Client: My target is a bacterial glutamate synthase alpha subunit C-terminal domain-containing protein, possibly just one domain of it: MESVTRITYDARGLVEPDVTVPRVSEIEDGRATFDATELTTRQINAELRWLLYDQGLEDVTILNPRSRHSIATGILTRCRITIDGSLGYFGATMLDGPEVHIKGRVGWSSCQNMMSGVVVIDGNAGSLTAAALRGGDVVCRGRVGARTGIDQKGGTIIVCGDAGSMTGFMMQRGRQIILGDVGPGLGDSMYDGTIYVGGRVKSLGVDCVPGEWTDADTELIERKFRIYGLGDPPELQKFVCGKQLYNYDTLEPSERKLVL

My starting nanobody, numbered sequentially along its chain, is: QVQLVESGGGSVQAGGSLRLSCAASGSDLRIVEMGWYRQAPGKQRELVAAIYFSGTTDYADFVKGRFTISRDNAKNTVYLQMNSLKPEDTAVYYCKAEFMGYKDDDLYYDYWGQGTQVTVSS

Predicted starting complex, target first:
């Protein structure tokens, strides 16, 4: 592999200095666990950031998040976060590097703007899941709502259940693998990228057309299923961007890359 | 640079046990698979056991419940507990680690250890 240039945002710029946290974490052998039952969202995030950035830990478990909003936002360091319960809106956003395992459901707008990392959601997710994903993998074991991966710019989204309307709206790059049915308007206004669907496709959006299956598709699907323990891959339909520039057949090779 | 440090090999009588370990270091990339392969003289390298990111495991049919793969994610270390060893298990055992590339460009990188000899006497 060529050397990887990692761009990491300074998460300390998101510090809330006036938040008092009781420091209830149990730390053992480089791992921390804390119970969020009596904590506010700000306290949960402050404790998490203290453990990761000030204490230098790389493995944190949060118990009983109780559907709070905006949990685990803006984490820009490599770590493992286990969330034993459900999250509300805006969970696990703005990530760069973390592995996050959410054992419950998530609300709207989870996993937005991830630069790298892995998020696994055991339950269902709401609308706008993984909006503007740039890299890494988001795996939802349940169903998702509308506009999954809107503005996706890279990375891979895997949904084991059904997806709602306008899945992949304005997708620019990356992949989505939807095992269930998808609602109307699949891939509407996509510029590039690939969407795989196992179930029924209600209708295609503008510029979304069936794609030709290749060995690379098989290799990708089998590897992802193996990595995430999803069993044997089912037969999947492939969809890609059908948009072409005016006079595409006469473009110079360099100009053809511009349609991407 | 990626390093895979293997240990735990050696000689044992048939019916005995050995525990192999392999620690991966030298990369910030995410490990998506670790496992063990073996190669006996004159034979091709074959899978023994693997453990994936999800925790799902694969075992070769010849293992038949005698070996158990496990891992410690904090140490990027995989273990192979080998019980009820048979002379047929004599081979060089290689650790493998597969890393996922930083950006989602479908790049995966395999690295192999130098191997550790396991010898089972009848």
């Amino acid at each position: 592999m060529e050397s990887v240039t990692r761009i990491t945002y300074d998460a300390r710029g998101l510090v809330e200095p006036d938040v008092t946290v009781p420091r209830v974490s149990e730390i053992e052998d480089g791992r921390a666990t804390f119970d969020a039952t009596e904590l506010t969202t700000r306290q949960i995030n402050a404790e998490l950031r203290w453990l990761l950035y000030d204490q230098g830990l790389e493995d944190v478990t949060i118990l009983n998040p109780r559907s709070r909003h905006s949990i685990a936002t803006g984490i820009l360091t490599r770590c493992r976060i286990t969330i034993d319960g459900s999250l509300g809106y805006f969970g696990a956003t703005m990530l760069d590097g973390p592995e996050v395992h959410i054992k419950g459901r998530v609300g709207w707008s989870s996993c937005q703007n991830m630069m790298s990392g892995v998020v696994v959601i055991d339950g269902n997710a709401g609308s706008l899941t993984a909006a503007a994903l740039r890299g890494g993998d988001v795996v939802c074991r349940g169903r998702v709502g509308a506009r999954t991966g809107i503005d996706q710019k890279g990375g891979t989204i895997i949904v084991c259940g059904d997806a709602g309307s306008m899945t992949g709206f304005m997708m620019q790059r990356g992949r989505q693998i939807i095992l269930g049915d998808v609602g109307p308007g699949l891939g509407d206004s996509m510029y590039d990228g690939t969407i795989y669907v196992g179930g029924r496709v209600k209708s295609l959006g503008v510029d979304c057309v069936p794609g030709e299956w290749t060995d690379a598709d098989t290799e990708l699907i089998e590897r992802k299923f193996r990595i995430y323990g999803l069993g044997d891959p089912p037969e999947l339909q492939k969809f890609v961007c059908g948009k072409q520039l005016y006079n595409y057949d006469t473009l110079e090779p360099s100009e053809r890359k511009l349609v991407l | 640079q990626v390093q895979l440090v293997e240990s735990g090999g050696g000689s044992v009588q048939a019916g005995g046990s050995l525990r192999l370990s392999c620690a991966a270091s030298g990369s910030d990339l995410r490990i998506v698979e670790m496992g063990w392969y073996r190669q006996a003289p004159g034979k091709q390298r074959e899978l023994v056991a693997a453990i994936y990111f999800s925790g799902t495991t694969d075992y070769a049919d010849f293992v038949k419940g005698r070996f158990t793969i496990s891992r410690d994610n904090a140490k990027n270390t995989v273990y192979l507990q080998m019980n009820s060893l048979k002379p047929e298990d004599t081979a060089v055992y290689y650790c493998k680690a597969e890393f996922m590339g930083y950006k989602d460009d479908d790049l995966y990188y395999d690295y192999w250890g130098q191997g550790t000899q396991v010898t089972v006497s009848s």

How does it sit?

Consultant: Structures and outcomes here are all computed predictions, with no lab measurement behind them. The nanobody's V32, Y52, F53 and Y108 gather around I227, on a target helix. Its F53 also reaches target strand residues E99 and V118, while its S54 hydrogen-bonds to the backbone at the helix's end. Salt bridges join binder R30, E98 and D106 to target E99, R223 and R175, respectively.

Client: What does Y102R do in CDR3?

Consultant: Predicted affinity is essentially unchanged. The tyrosine rests against target S116, and the arginine only grazes S116 and G136, suggesting that the ring contributes little. The starting design remains the reference, the one each round is compared with.

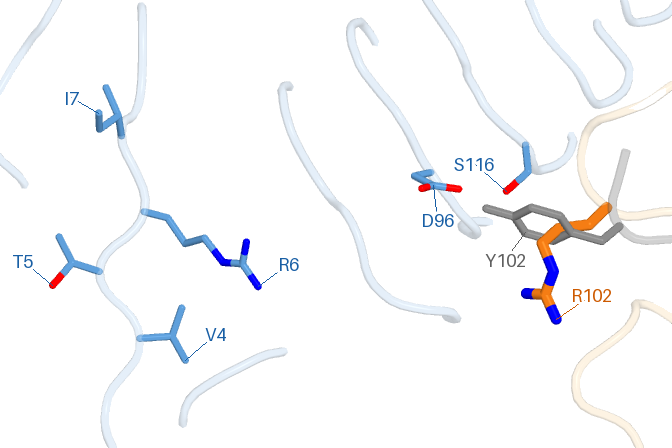
Y102R near target D96 and S116, with the old side chain gray, the new one orange and target residues blue. The close-ups each come from a single predicted structure, whose polar contacts are dashed; the text counts only contacts that most of the models share.

Client: And R30K in CDR1?

Consultant: It is predicted to weaken binding greatly. The arginine forms a salt bridge with target E99, hydrogen-bonds to the G97 backbone and lies against G117 and V118. With lysine, no reliable arrangement emerges, so the cause is unclear, but keeping the positive charge is not enough.

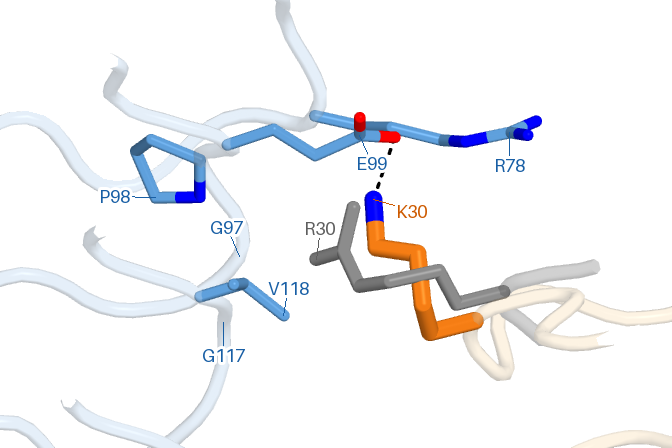
R30K with target R78, G97, E99 and V118.

Client: What about Y108E in CDR3?

Consultant: The predicted effect is strongly negative. The tyrosine lies across target R223 and I227 and hydrogen-bonds to K224, whereas the glutamate variant has no dependable placement. An acid might seem suited to those basic neighbors, but it probably cannot replace the ring's broad nonpolar surface.

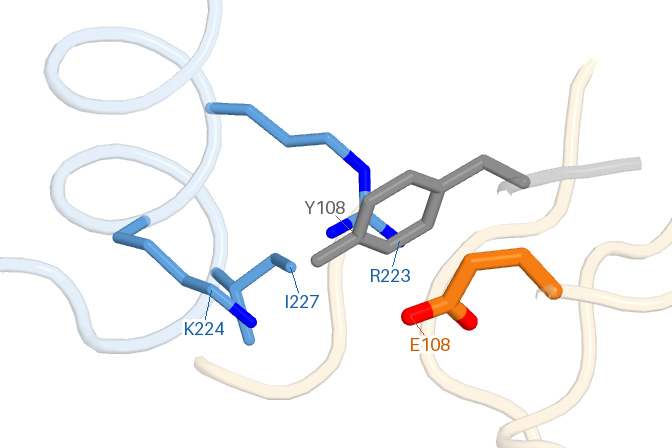
Y108E with target R223, K224 and I227.

Client: How does D105S fare, in the same loop?

Consultant: Predicted affinity increases greatly, making this the reference. The aspartate has no stable contact. Serine nestles against target G136 and hydrogen-bonds to D137 and K224, while binder K103 gains a backbone hydrogen bond with G136. A small neutral hydroxyl plausibly fits where an acid would be repelled by target D137.

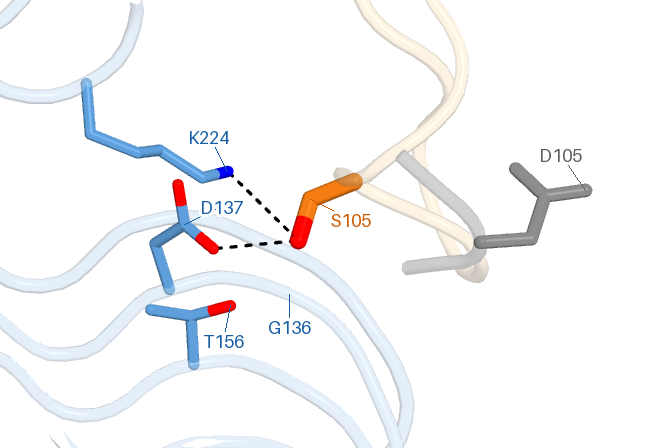
D105S with target G136, D137, T156 and K224, the old binder overlaid on the new pose.

Client: Suppose we add D28Y+S105K.

Consultant: The pair is predicted to weaken binding sharply. In CDR1, position 28 trades a backbone hydrogen bond to target R78 for simple contact with it. Lysine at 105 loses the serine's contacts, and binder K103 lets go of target G136, although binder D106 gains a salt bridge with target K224. Losing the serine is a plausible cause, but the swaps cannot be separated.

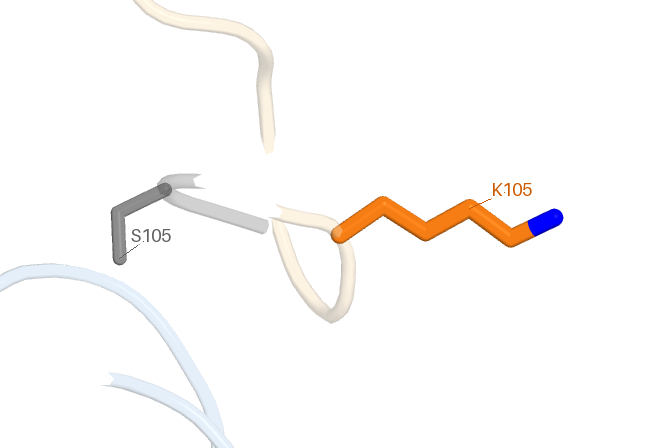
S105K, with the old binder overlaid on the new pose and no target residue close enough to draw.

Client: And V32K+D106L?

Consultant: Predicted affinity decreases steeply, and the complex cannot be modelled with confidence. Binder V32 had touched target I227, and binder D106 had paired with target R175. Putting a charge beside a hydrophobic residue could be costly, as could removing a salt bridge, so neither swap takes the blame alone.

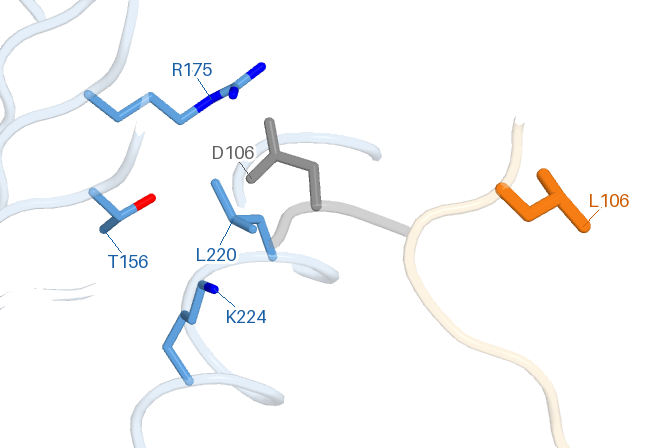
D106L with target T156, R175, L220 and K224, the variant overlaid on the earlier design's pose.

Client: Does Y102R behave differently with S105 present?

Consultant: The predicted effect is again neutral. The tyrosine now lies against target R78 and G97, and arginine instead puts a like charge near R78. Binder D106 picks up contacts with target T156 and L220, which may compensate. The reference stays.

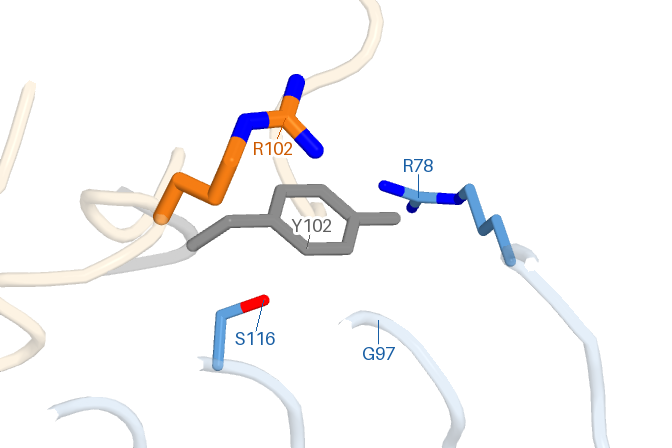
Y102R with target R78, G97 and S116.

Client: What happens with L29G in CDR1?

Consultant: It is predicted to strengthen binding, and becomes the reference. Neither leucine nor glycine holds a steady target contact. Elsewhere, binder K103 gains a salt bridge with target D96, while the backbone hydrogen bonds from binder D28 to target R78 and from K103 to target G136 disappear. Glycine may let the loop settle differently, but the contacts do not clearly explain the gain.

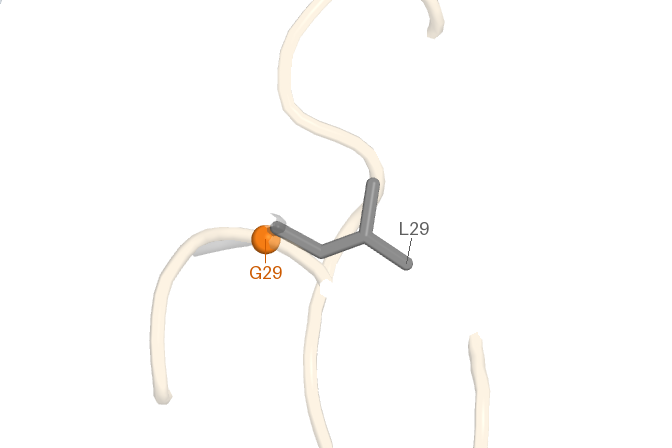
L29G, with no target residue close enough to draw.

Client: What if we make R30T?

Consultant: Predicted affinity holds about level, so R30 stays. Threonine merely touches target E99, giving up the salt bridge and the hydrogen bond to G97. Binder N73 and M100 gain contacts with target R80 and D137, respectively. Arginine therefore looks dispensable in this background, which leaves the earlier lysine result unexplained.

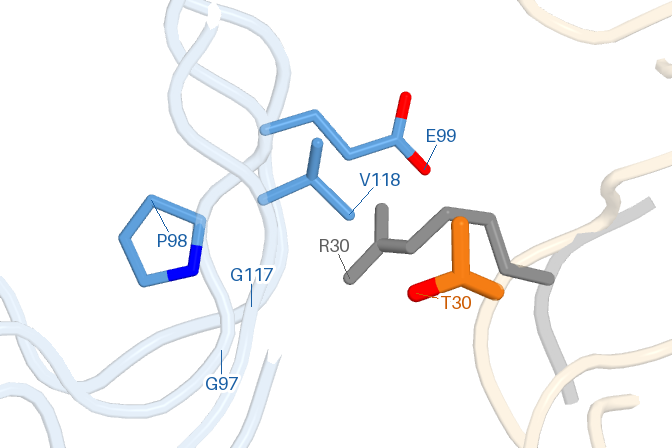
R30T with target G97, E99 and V118.

Client: How about F53H in CDR2?

Consultant: The predicted effect is large and negative. Phenylalanine spans target E99, V118, I227 and Y228. Histidine adds a hydrogen bond to E99 but loses V118, and the nanobody shifts, losing its T56 contact with target G229 and its K103 salt bridge. This largely hydrophobic patch seems poorly suited to a small polar ring.

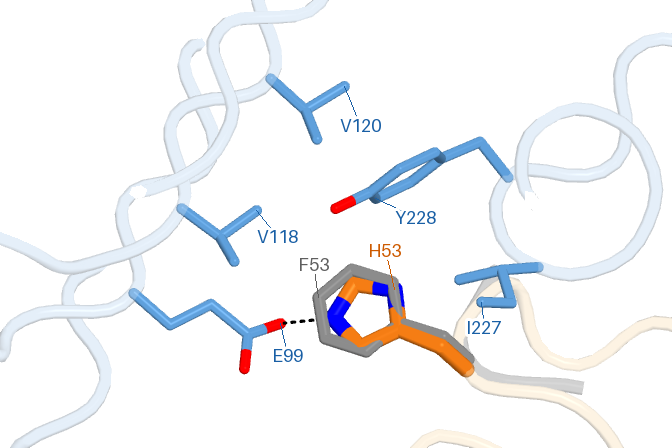
F53H with target E99, V118, V120, I227 and Y228.

Client: What comes of Y52F+S105I?

Consultant: Together they are predicted to weaken binding substantially. At CDR2 position 52, phenylalanine keeps target R226 but loses I227. Isoleucine at 105 touches target G136 and G155, without the serine's hydrogen bonds to D137 and K224. A bulky nonpolar group may suit that polar spot badly, though this round cannot apportion the loss.

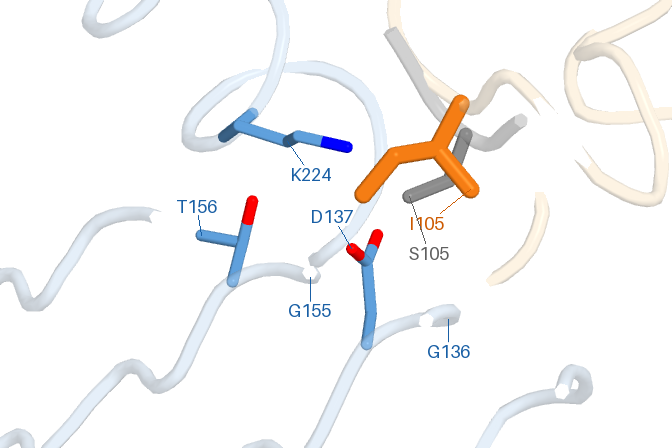
S105I with target G136, D137, G155 and K224.

Client: And F53L?

Consultant: Predicted affinity hardly moves, and the reference stands. Leucine loses target E99 but retains V118, I227 and Y228. Set beside histidine, this suggests that hydrophobic coverage matters more than an aromatic ring.

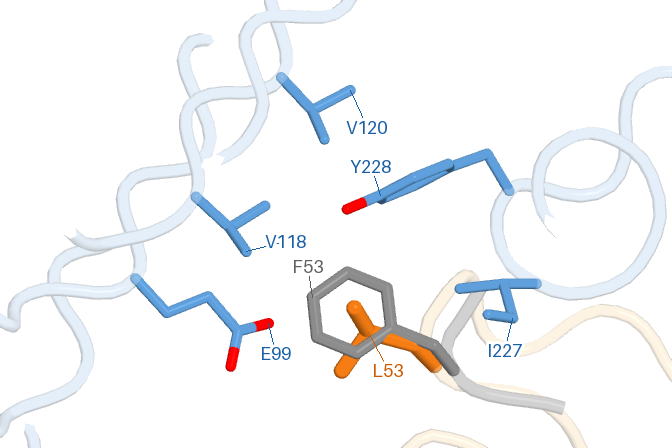
F53L with target E99, V118, I227 and Y228.

Client: What does Y52N do?

Consultant: Predicted affinity decreases. The tyrosine lies along target R226 and I227; asparagine keeps I227 and hydrogen-bonds to the R226 backbone. Binder E33 gains a salt bridge with R226 and binder F53 a backbone hydrogen bond with I227, but binder T56 leaves target G229. The added polar contacts apparently do not repay the lost ring surface.

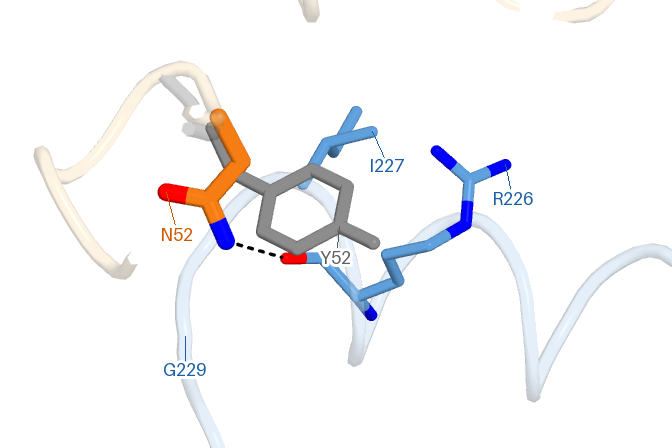
Y52N with target R226, I227 and G229.

Client: How does S54A+E98V turn out?

Consultant: The predicted effect is positive, and we carry both forward in the reference. Alanine keeps the backbone hydrogen bond to target I227 and the contact with Y228, losing the hydrogen bond to G229. In CDR3, valine only brushes target R223, where glutamate formed a salt bridge. Shedding polar groups may lower the cost of stripping away water, but the contacts show no obvious gain, and neither swap earns sole credit.

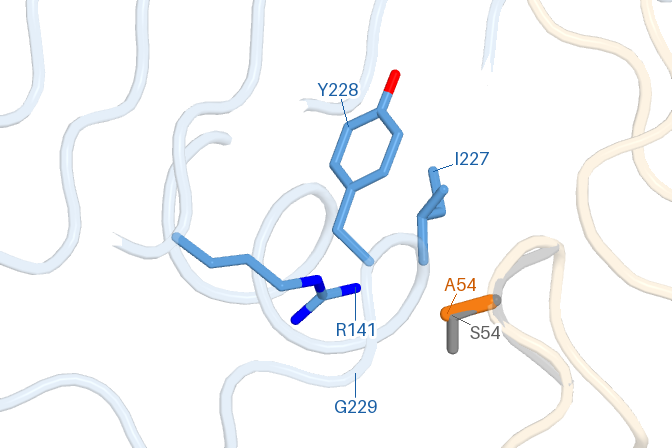
S54A with target R141, I227, Y228 and G229.

Client: What about F53W?

Consultant: No real change in binding is predicted, so F53 stays. Tryptophan keeps the phenylalanine's contacts, reaches target V120 and hydrogen-bonds to E99. Histidine also makes that bond, so retaining hydrophobic coverage, including target V118, may be what separates them.

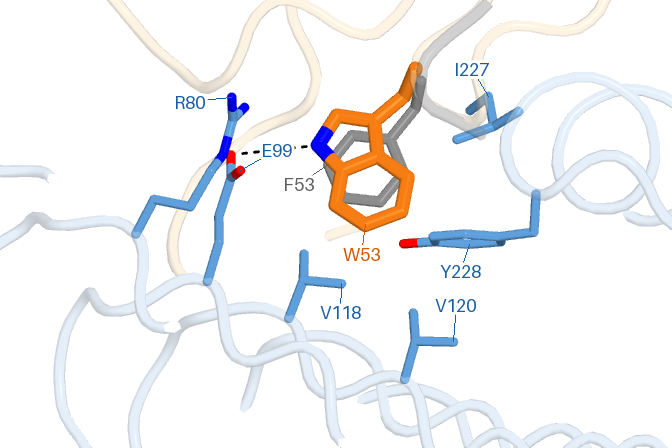
F53W with target E99, V118, V120, I227 and Y228.

Client: And Y52F by itself?

Consultant: The predicted effect is negligible, leaving the reference in place. Phenylalanine meets target R226 and I227 just as tyrosine does, so the hydroxyl seems unnecessary. That points toward S105I in the earlier pair, although the background has changed since.

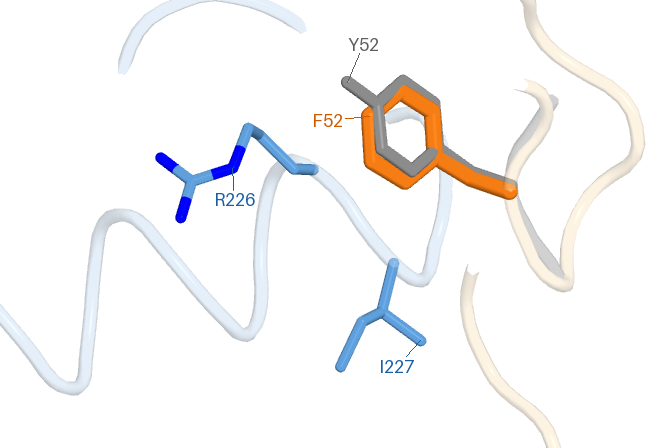
Y52F with target R226 and I227.

Client: What of F53L+A54S?

Consultant: Predicted affinity stays about the same, and neither swap is kept. Leucine touches the same target residues as phenylalanine, while serine restores hydrogen bonds to the backbone of target I227 and G229. Since F53L was neutral before, this hints that E98V mattered more than S54A, without isolating it.

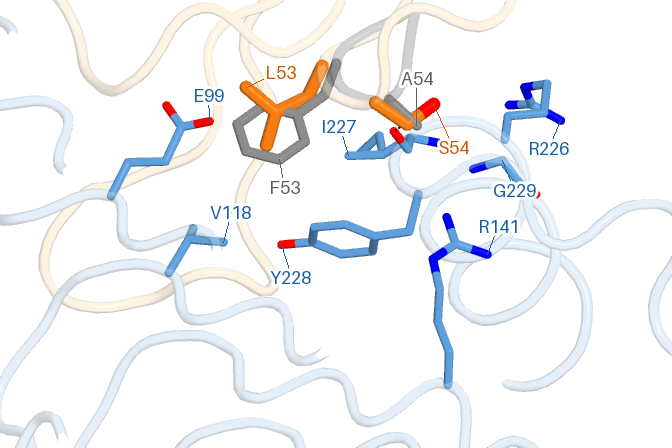
F53L+A54S with target E99, V118, I227, Y228 and G229.

Client: Which design comes out best overall?

Consultant: The one carrying L29G+S54A+E98V+D105S, with a confidently modelled interface and predicted binding far stronger than the start: QVQLVESGGGSVQAGGSLRLSCAASGSDGRIVEMGWYRQAPGKQRELVAAIYFAGTTDYADFVKGRFTISRDNAKNTVYLQMNSLKPEDTAVYYCKAVFMGYKDSDLYYDYWGQGTQVTVSS

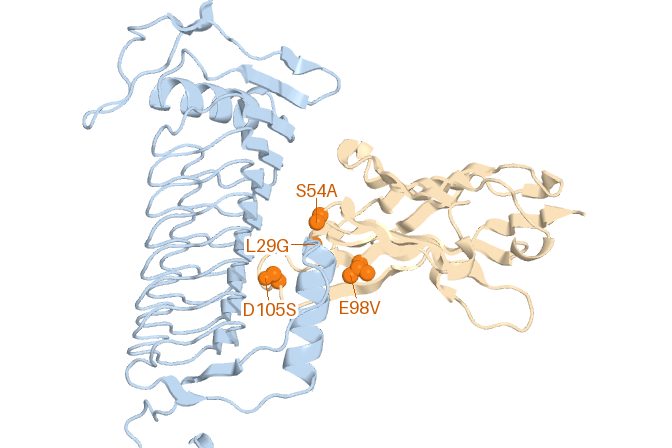
The whole final complex, target pale blue and binder pale orange, with side chains that differ from the start as orange spheres.

Client: So what does this target want from a binder?

Consultant: The predictions favor hydrophobic coverage around target I227: an aromatic ring at binder 52, phenylalanine, leucine or tryptophan at 53, and tyrosine at 108. Alanine or serine at 54 preserves the backbone pairing with I227. At binder 105, they favor a small neutral serine that hydrogen-bonds to target D137 and K224. They also favor glycine at 29 and, with less certainty, valine at 98, while position 102 tolerates either tyrosine or arginine.

They argue against histidine at binder 53, asparagine at 52, acids at 105 or 108, and lysine at 30, where arginine serves and threonine is tolerated alongside G29. Lysine or isoleucine at 105 and replacements of V32 or D106 deserve caution, though that evidence comes only from paired swaps. Above all, avoid trading hydrophobic coverage of the target helix for an extra hydrogen bond or charge.